# Swapping side chains on a minibinder for a Maf-like protein

The surface in question belongs to a Maf-like protein from the yeast family Phaffomycetaceae. It is a patchwork of helices and loops, where prolines and other nonpolar side chains alternate with exposed backbone and several acidic residues. A 71-residue minibinder covers it with two helices joined by a loop.

Target sequence: MPTQAMKHPLFDKLGSKRFILASTSPRRIEILTQMGIQNINVVPSNFEENLDKANYTPKEYVRNTALGKARAVYDRLKANNEHENTVIVSADTVIELEGKIYEKPRNAEEQLINLKKFRDSVSPQHVLSGVIVIVDGVEFTHVEDTSIVFDPEASDELLEAYVGTGEGLDVAAGYRVQSLGALLMKRIEGDYFNVVGLPFRGTFVLLQKALSV

Starting binder: SRARRLFRQWMRKIEVLAAEKERNVEKVFEDFDRRGGHVGDQEYHRKHEEEYQKYYGKVAVEREKYLRALQ

In silico complex, binder last:
């Protein structure tokens, strides 16, 4: 518990329920802990991500993927009569540039190619997260959109040096904003935590809505 | 060219190390999950971070080898 933990009726209500995160992301766990949520139960969704990106806008894709994850966990709990008195949170995040979704790069060479494209694009990237909350079988949704503009003057040498650190191969679009990836960016507009892994204010507000506080 | 070949060799070494790190991180989660999966556990975060630090250390060694070979 952070020393300056905030007192709020939401945390009292959450404390009376089993809080479940349908994600194994350490960054999402840390963000929820920073917010003041205690005793987070991690339950992998085991949801097969087989949605066809061609059939969805990027916002629809990320929302429906997050929804599938939350439902998979809820259905398993319900089948075992473990669904009562629970709060389930799921999320999915994609990075989009000019209509294309950028997932984990396949390798370091692709990572470098993508970073050069991000640097050279005149359009901002959109970090899109779908966040789902299920309480008592009722589903609540939020889609967060954070814009990123890469530094158009970042040299090829800088991009190669970044790839050479080994950072970013395991994350969407191939960079970590909270680490050395920040050196590649000119501007961020919106919720910074969304780029890290989970929107901060948007998730808090969604939980307030779901729990009527 | 020699420079291009060395760069590609270096990238492939990073990729091998990244794959090893991902397997090790998965094992950290599997061990955590067997314990009942209570998140907020600082030991899970610590062990996860340890695997990343091992990985970055190995990558730094390979970068130095690449830079020397480029001379």

Each round makes one or more swaps in the reference, meaning the best design so far. All structures and outcomes here come from a computational model, and real binding may differ. Target residues are always labelled as such; all others belong to the binder.

## Round 1: Trp10Lys

Q: Trp10, on the first helix, rests against target Gly164. Does Trp10Lys tend to improve or spoil binding?

A: It tends to spoil predicted binding, so the starting design remains the reference. Lysine only grazes the glycine. A charged side chain is probably a poor cover for a spot that offers no opposite charge.

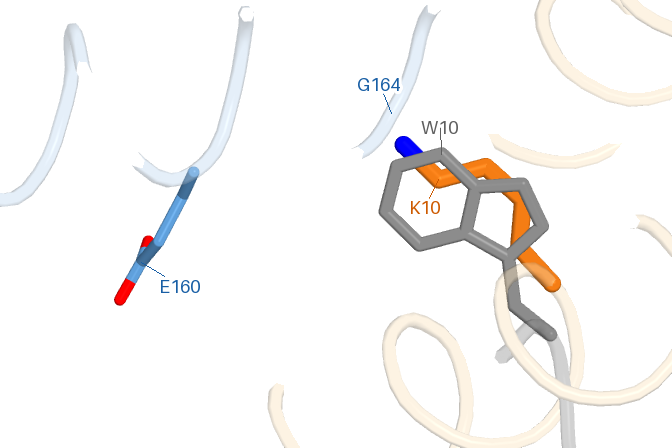
Trp10Lys, with the old side chain in gray, the new one in orange, and target Glu160 and Gly164 in blue. These views use one predicted model apiece and draw its polar contacts as dashes; a bond that most other predictions lack is treated as absent in the text.

## Round 2: His45Leu

Q: His45, on the second helix, lies against target Pro26 and Ile29. What's the likely effect of His45Leu?

A: A predicted gain in binding, and this variant becomes the reference. Leucine keeps both contacts and also reaches target Glu30, although His38 loses its hydrogen bond to target Asn41. A nonpolar side chain plausibly suits the proline and isoleucine better than histidine's polar ring does.

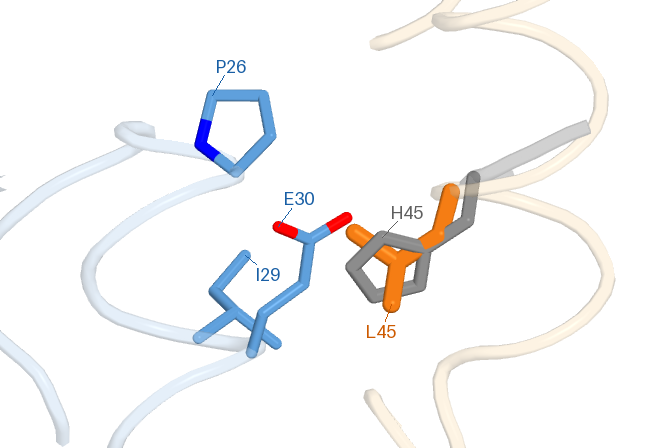
His45Leu beside target Pro26, Ile29 and Glu30.

## Round 3: Tyr44Met

Q: Tyr44, on the second helix, hydrogen-bonds to the backbone of target Thr24 and leans on target Ile29. Is the Tyr44Met variant stronger or weaker than the reference?

A: It is predicted to be far weaker and is dropped. The model can no longer place the binder reliably. Methionine has neither the ring nor the hydroxyl, so the site may depend on either or both.

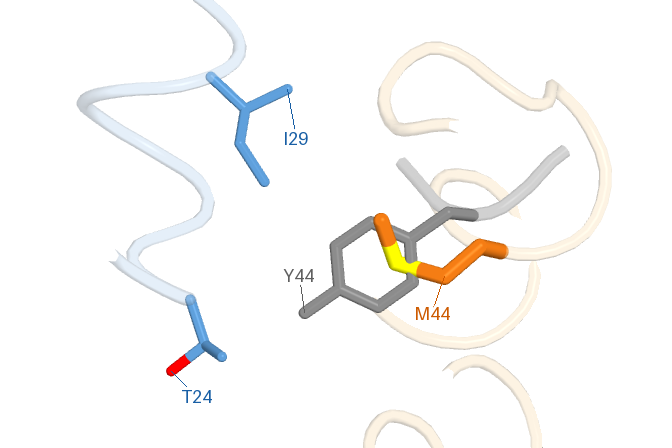
Tyr44Met with target Thr24 and Ile29.

## Round 4: Phe29Asp/Val59Gln

Q: Phe29, on the first helix, covers target Thr24, Val42 and Pro44, while Val59, on the second, meets target Thr165. Does Phe29Asp/Val59Gln make a better or a worse binder?

A: A far worse one in the model, so the reference stands. No trustworthy complex emerges. Burying aspartate against a largely nonpolar patch could be costly, but its effect cannot be separated from the glutamine's.

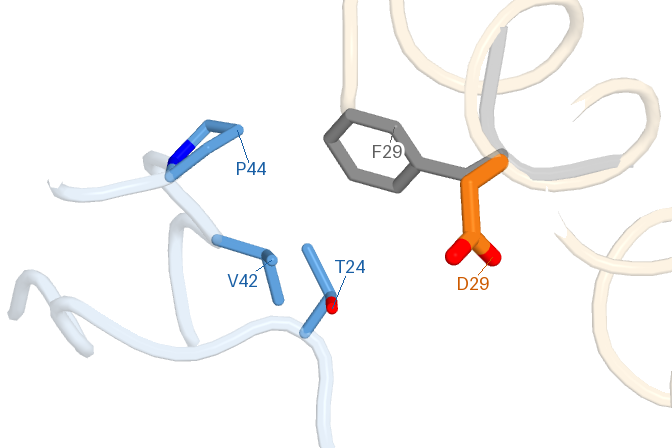
Phe29Asp, overlaid on the earlier pose, with target Thr24, Val42 and Pro44.

## Round 5: Phe29Asn

Q: Phe29Asn alone replaces that same ring over target Thr24, Val42 and Pro44. Does it help or harm binding?

A: It harms predicted binding badly and is discarded. The binder's placement is again uncertain. Asparagine is neutral, so the likely problem is trading a broad nonpolar contact for a small, strongly polar amide.

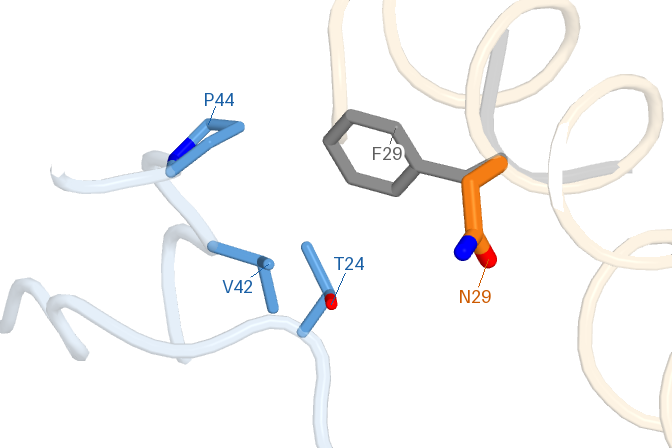
Phe29Asn, laid onto the earlier pose, beside target Thr24, Val42 and Pro44.

## Round 6: Met11Leu/Tyr52Phe

Q: Met11, on the first helix, touches target Ala108. Tyr52, on the second, presses against target Asp170 and hydrogen-bonds to it. What should we expect from Met11Leu/Tyr52Phe?

A: A large computed loss, so neither swap is kept. The model finds no convincing arrangement. Branched leucine may fit poorly where flexible methionine sits, and phenylalanine lacks tyrosine's hydroxyl, but this round cannot assign the blame.

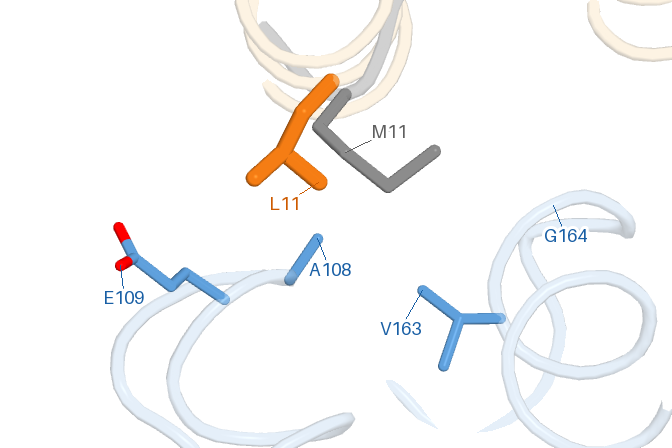
Met11Leu, overlaid on the earlier pose, near target Ala108, Glu109 and Val163.

## Round 7: Ala18Asp/Phe29Asn

Q: On the first helix, Ala18 just brushes target Leu169, and Phe29 covers target Thr24, Val42 and Pro44. Is Ala18Asp/Phe29Asn stronger or weaker than the reference?

A: Far weaker by prediction, and it is set aside. There is no dependable complex to inspect. Phe29Asn causes a large loss alone, so we learn little about Ala18Asp except that it offers no rescue.

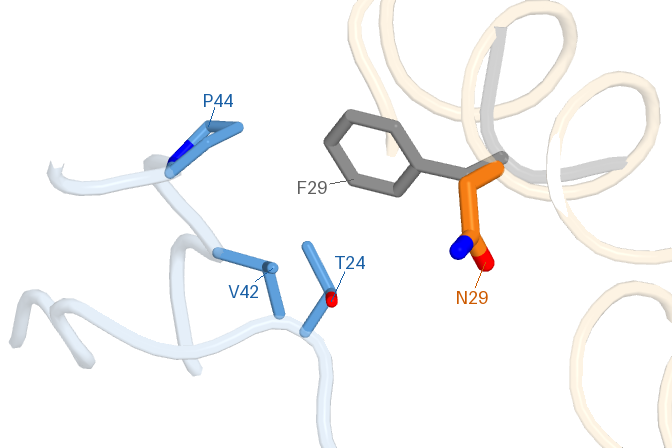
Phe29Asn from this pair, placed on the earlier pose, with target Thr24, Val42 and Pro44.

## Round 8: Asp41Ile

Q: Asp41, early in the second helix, hardly reaches target Ile29. Does Asp41Ile give a better or a worse binder?

A: A better one, the model predicts, and it becomes the reference. Ile41 settles against target Ile29, probably a more comfortable pairing than a carboxylate beside a hydrocarbon. In the binder's loop, Gly37 gains a backbone-to-backbone hydrogen bond with target Val42, and His38 both touches and hydrogen-bonds to target Asn41.

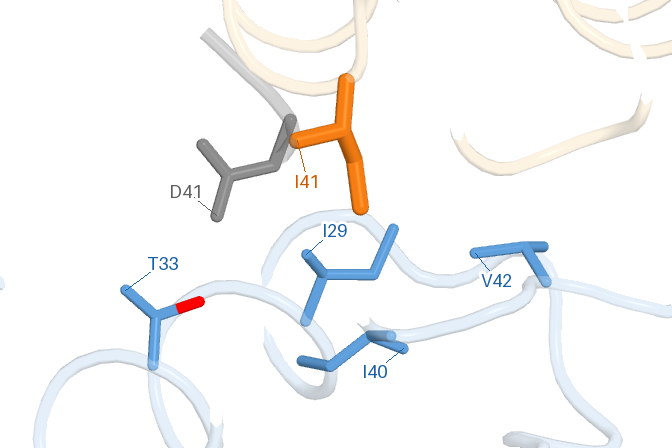
Asp41Ile among target Ile29, Thr33, Ile40 and Val42.

## Round 9: Glu15His/Asp33Ile

Q: On the first helix, Glu15 touches target Asn107 and hydrogen-bonds to the backbone of target Ala108, while Asp33 skims target Pro44. Does Glu15His/Asp33Ile tend to improve or spoil binding?

A: It is expected to spoil it severely, leaving the reference unchanged. The binder has no well-defined position. Histidine may miss the backbone hydrogen bond, or beta-branched isoleucine may sit awkwardly here, but neither idea is tested alone.

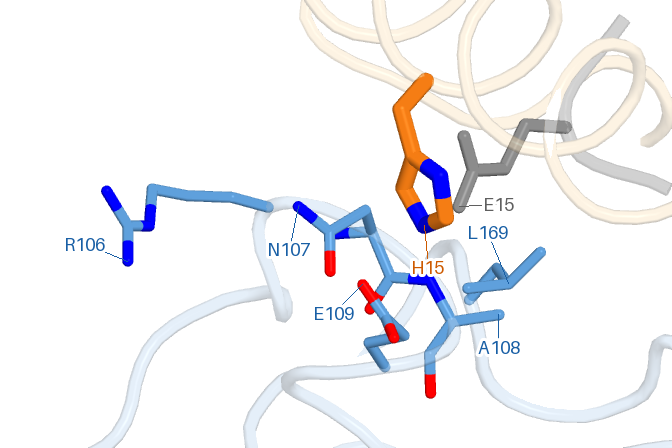
Glu15His, overlaid on the earlier pose, near target Asn107, Ala108 and Glu109.

## Round 10: Trp10Phe/Phe29Leu

Q: Trp10 lies over target Gly164, and Phe29 over target Thr24, Val42 and Pro44. What's the likely effect of Trp10Phe/Phe29Leu?

A: A modelled gain, and both swaps enter the reference. Phe10 still covers the glycine, while Leu29 retains only target Thr24. Met11 picks up target Glu109, but Phe7 leaves target Leu112, Ile41 leaves target Ile29, and His38 loses its hydrogen bond to target Asn41. The smaller nonpolar side chains may fit more easily, though the contacts do not explain the gain.

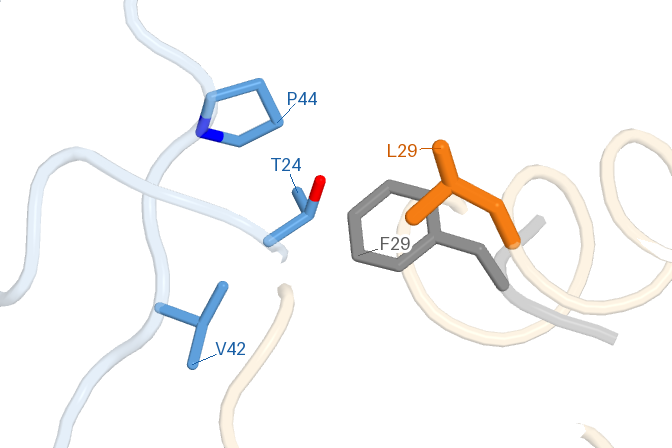
Phe29Leu with target Thr24, Val42 and Pro44.

## Round 11: Glu15Asn/Asp33Leu

Q: Glu15 now touches target Asn107 and Ala108, hydrogen-bonding to the latter's backbone, and Asp33 still skims target Pro44. Is Glu15Asn/Asp33Leu stronger or weaker than the reference?

A: Stronger in the prediction, so both swaps carry forward. Asn15 keeps the contact with target Asn107 and the backbone bond, and adds a hydrogen bond to target Glu109. Leu33 rests on target Pro44. Elsewhere, Ile41 regains target Ile29, and Lys21 loses its salt bridge to target Asp170. Removing a negative charge near a glutamate could help, as could covering the proline.

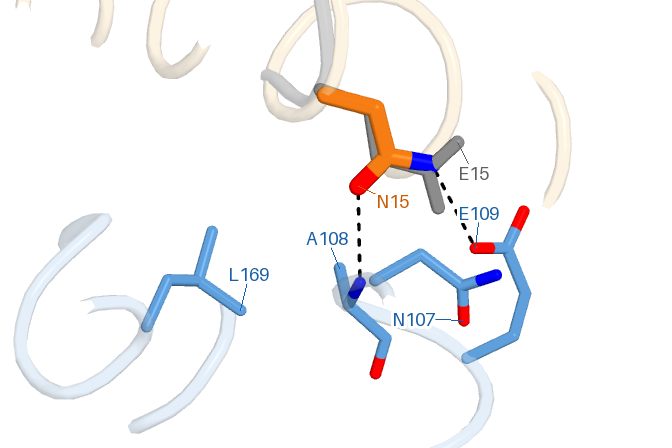
Glu15Asn beside target Asn107, Ala108 and Glu109.

## Round 12: Phe10Met

Q: Phe10 sits against target Gly164. Does Phe10Met make the binder better or worse?

A: Neither; predicted binding stays comparable, and Phe10 remains. Methionine makes only glancing contact with the glycine, while Val59 gains contact with target Thr165. An uncharged side chain seems adequate here even without a ring.

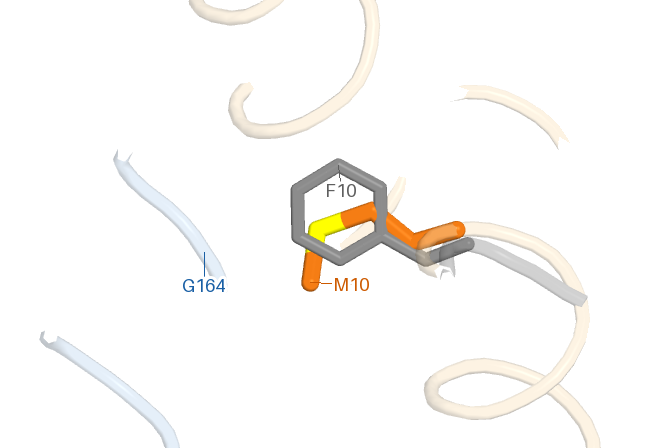
Phe10Met next to target Gly164.

## Round 13: Phe32Tyr/Tyr56Leu

Q: Phe32, on the first helix, contacts target Val42, and Tyr56, on the second, contacts target Glu167. Does Phe32Tyr/Tyr56Leu improve or spoil binding?

A: It seems to do neither in the model, and the reference holds. Tyr32 keeps the valine contact, whereas Leu56 only brushes target Thr165, Gly166 and Glu167. Tyr52 trades its interactions with target Asp170 for contact with target Arg176, and Lys21 recovers its salt bridge to target Asp170. These shifts may cancel out.

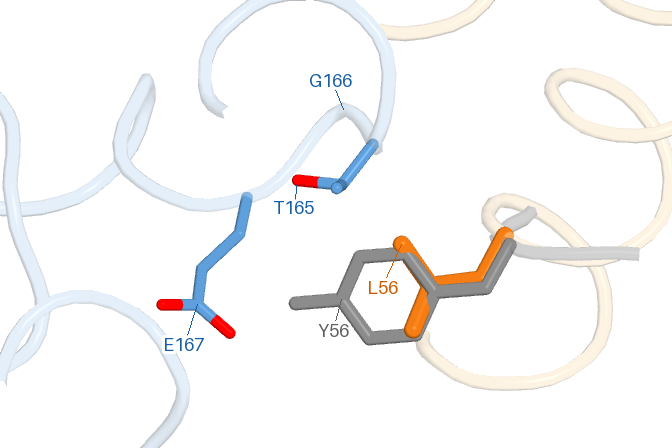
Tyr56Leu along target Thr165, Gly166 and Glu167.

## Round 14: Ile14Phe/Leu45Lys

Q: Ile14, on the first helix, touches target Gly164, and Leu45 nestles against target Pro26, Ile29 and Glu30. What is Ile14Phe/Leu45Lys likely to do?

A: It brings a large predicted loss and is not kept. Phe14 reaches target Ala108, Val163, Gly166 and Leu169, but Lys45 scarcely meets target Ile29, Glu30 and Thr33. Lys21 pairs with target Asp170, and Tyr52 gains a hydrogen bond to target Arg176. Lost nonpolar packing at position 45 is a plausible cause, though the bulkier Phe14 could also crowd its site.

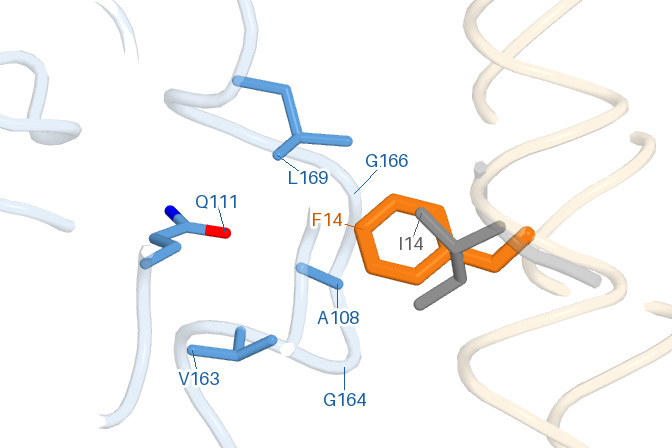
Ile14Phe among target Ala108, Val163, Gly164, Gly166 and Leu169.

## Round 15: Phe10Tyr/Tyr52Asp

Q: Phe10 covers target Gly164, while Tyr52 touches and hydrogen-bonds to target Asp170. Is Phe10Tyr/Tyr52Asp stronger or weaker than the reference?

A: Neither; it is computed to be about on par, so the reference stays. Tyr10 keeps the glycine contact and adds a hydrogen bond to its backbone. Asp52 puts a like charge near target Asp170, which regains its salt bridge with Lys21. The new bonds may offset the repulsion. Tolerance of this swap also casts some suspicion on Met11Leu in round 6, although the surrounding design differs.

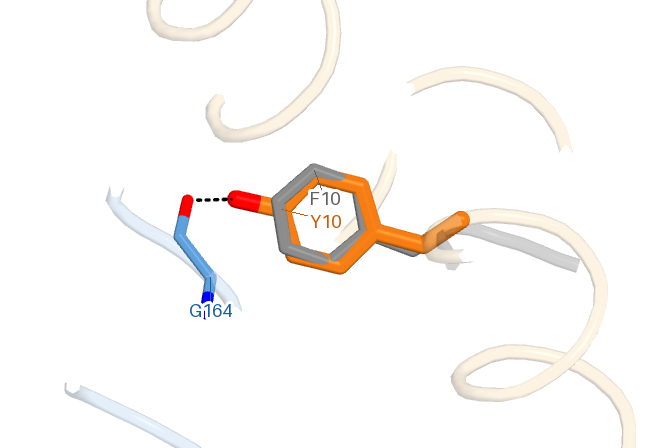
Phe10Tyr beside target Gly164.

## Round 16: Leu29Thr

Q: Leu29 leans on target Thr24. Does Leu29Thr yield a better or a worse binder?

A: Neither; modelled binding is comparable, and Leu29 is retained. Threonine holds the same contact, and Leu33 now reaches target Thr24 too. That support, or threonine's methyl group, may explain why it is tolerated when asparagine in an earlier reference is not.

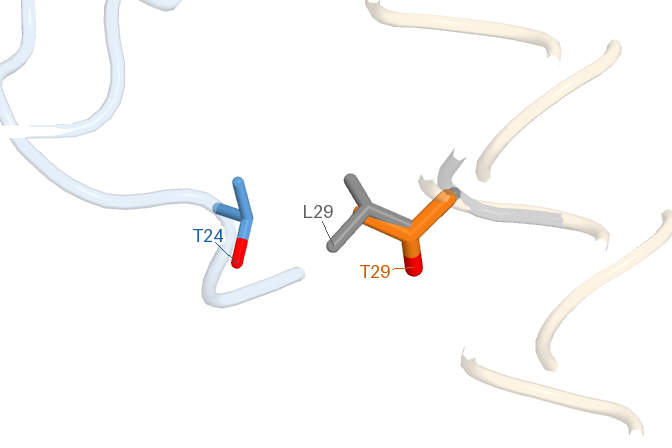
Leu29Thr with target Thr24.

## Round 17: Phe7Ile

Q: Phe7, early in the first helix, lies against target Glu160. Does Phe7Ile tend to improve or spoil binding?

A: The prediction suggests neither, so Phe7 stays. Isoleucine keeps the contact, which apparently needs no aromatic ring.

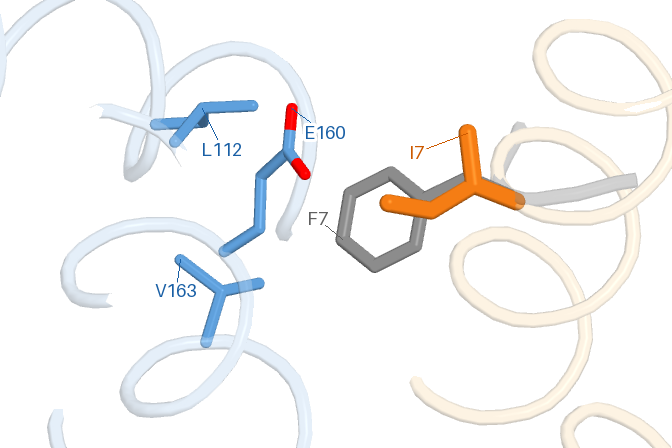
Phe7Ile near target Leu112, Glu160 and Val163.

## What this target wants from a binder

The best design overall is the round 11 variant, Trp10Phe/Glu15Asn/Phe29Leu/Asp33Leu/Asp41Ile/His45Leu. It is predicted to bind far better than the start, and its interface is modelled with confidence.

Final binder: SRARRLFRQFMRKINVLAAEKERNVEKVLEDFLRRGGHVGIQEYLRKHEEEYQKYYGKVAVEREKYLRALQ

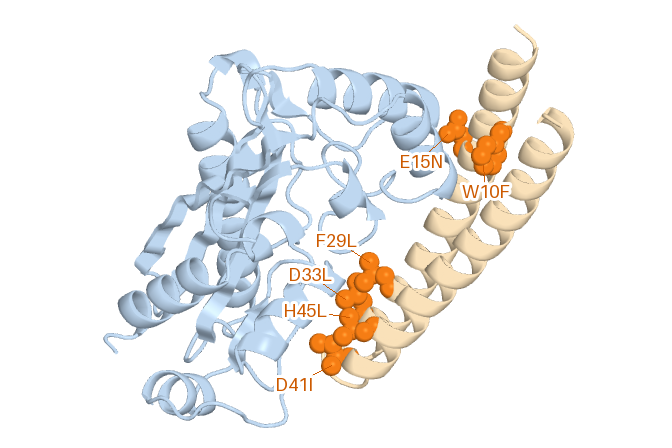
The final complex, with the target in pale blue, the binder in pale orange, and side chains that differ from the start as orange spheres.

The predictions most clearly favor nonpolar cover around target Pro26 and Ile29. Single swaps support isoleucine at binder position 41 and leucine at 45, along with keeping Tyr44, which also bonds to the backbone of target Thr24.

Over target Thr24, Val42 and Pro44, they favor largely nonpolar side chains at positions 29, 32 and 33. Leucine serves at 29 and 33, though each arrives with a partner swap. Threonine is tolerated at 29 with Leu33 present, and either phenylalanine or tyrosine keeps the contact at 32.

Near target Gly164, position 10 accepts various sizeable, uncharged side chains. Position 15 appears suited to a small amide that can hydrogen-bond to target Glu109 and the backbone of target Ala108. Keeping Met11 and Ile14 is the cautious choice, since their replacements appear only in pairs with large predicted losses. Positions 7, 52 and 56 look more forgiving, the last two on paired evidence only.

The predictions argue against lysine at 10, aspartate at 41, asparagine at 29 and methionine at 44. Paired swaps also make aspartate at 29 and lysine at 45 suspect, along with Glu15His/Asp33Ile. Despite the target's acidic residues, the favored design relies on nonpolar packing and well-placed hydrogen bonds more than on salt bridges.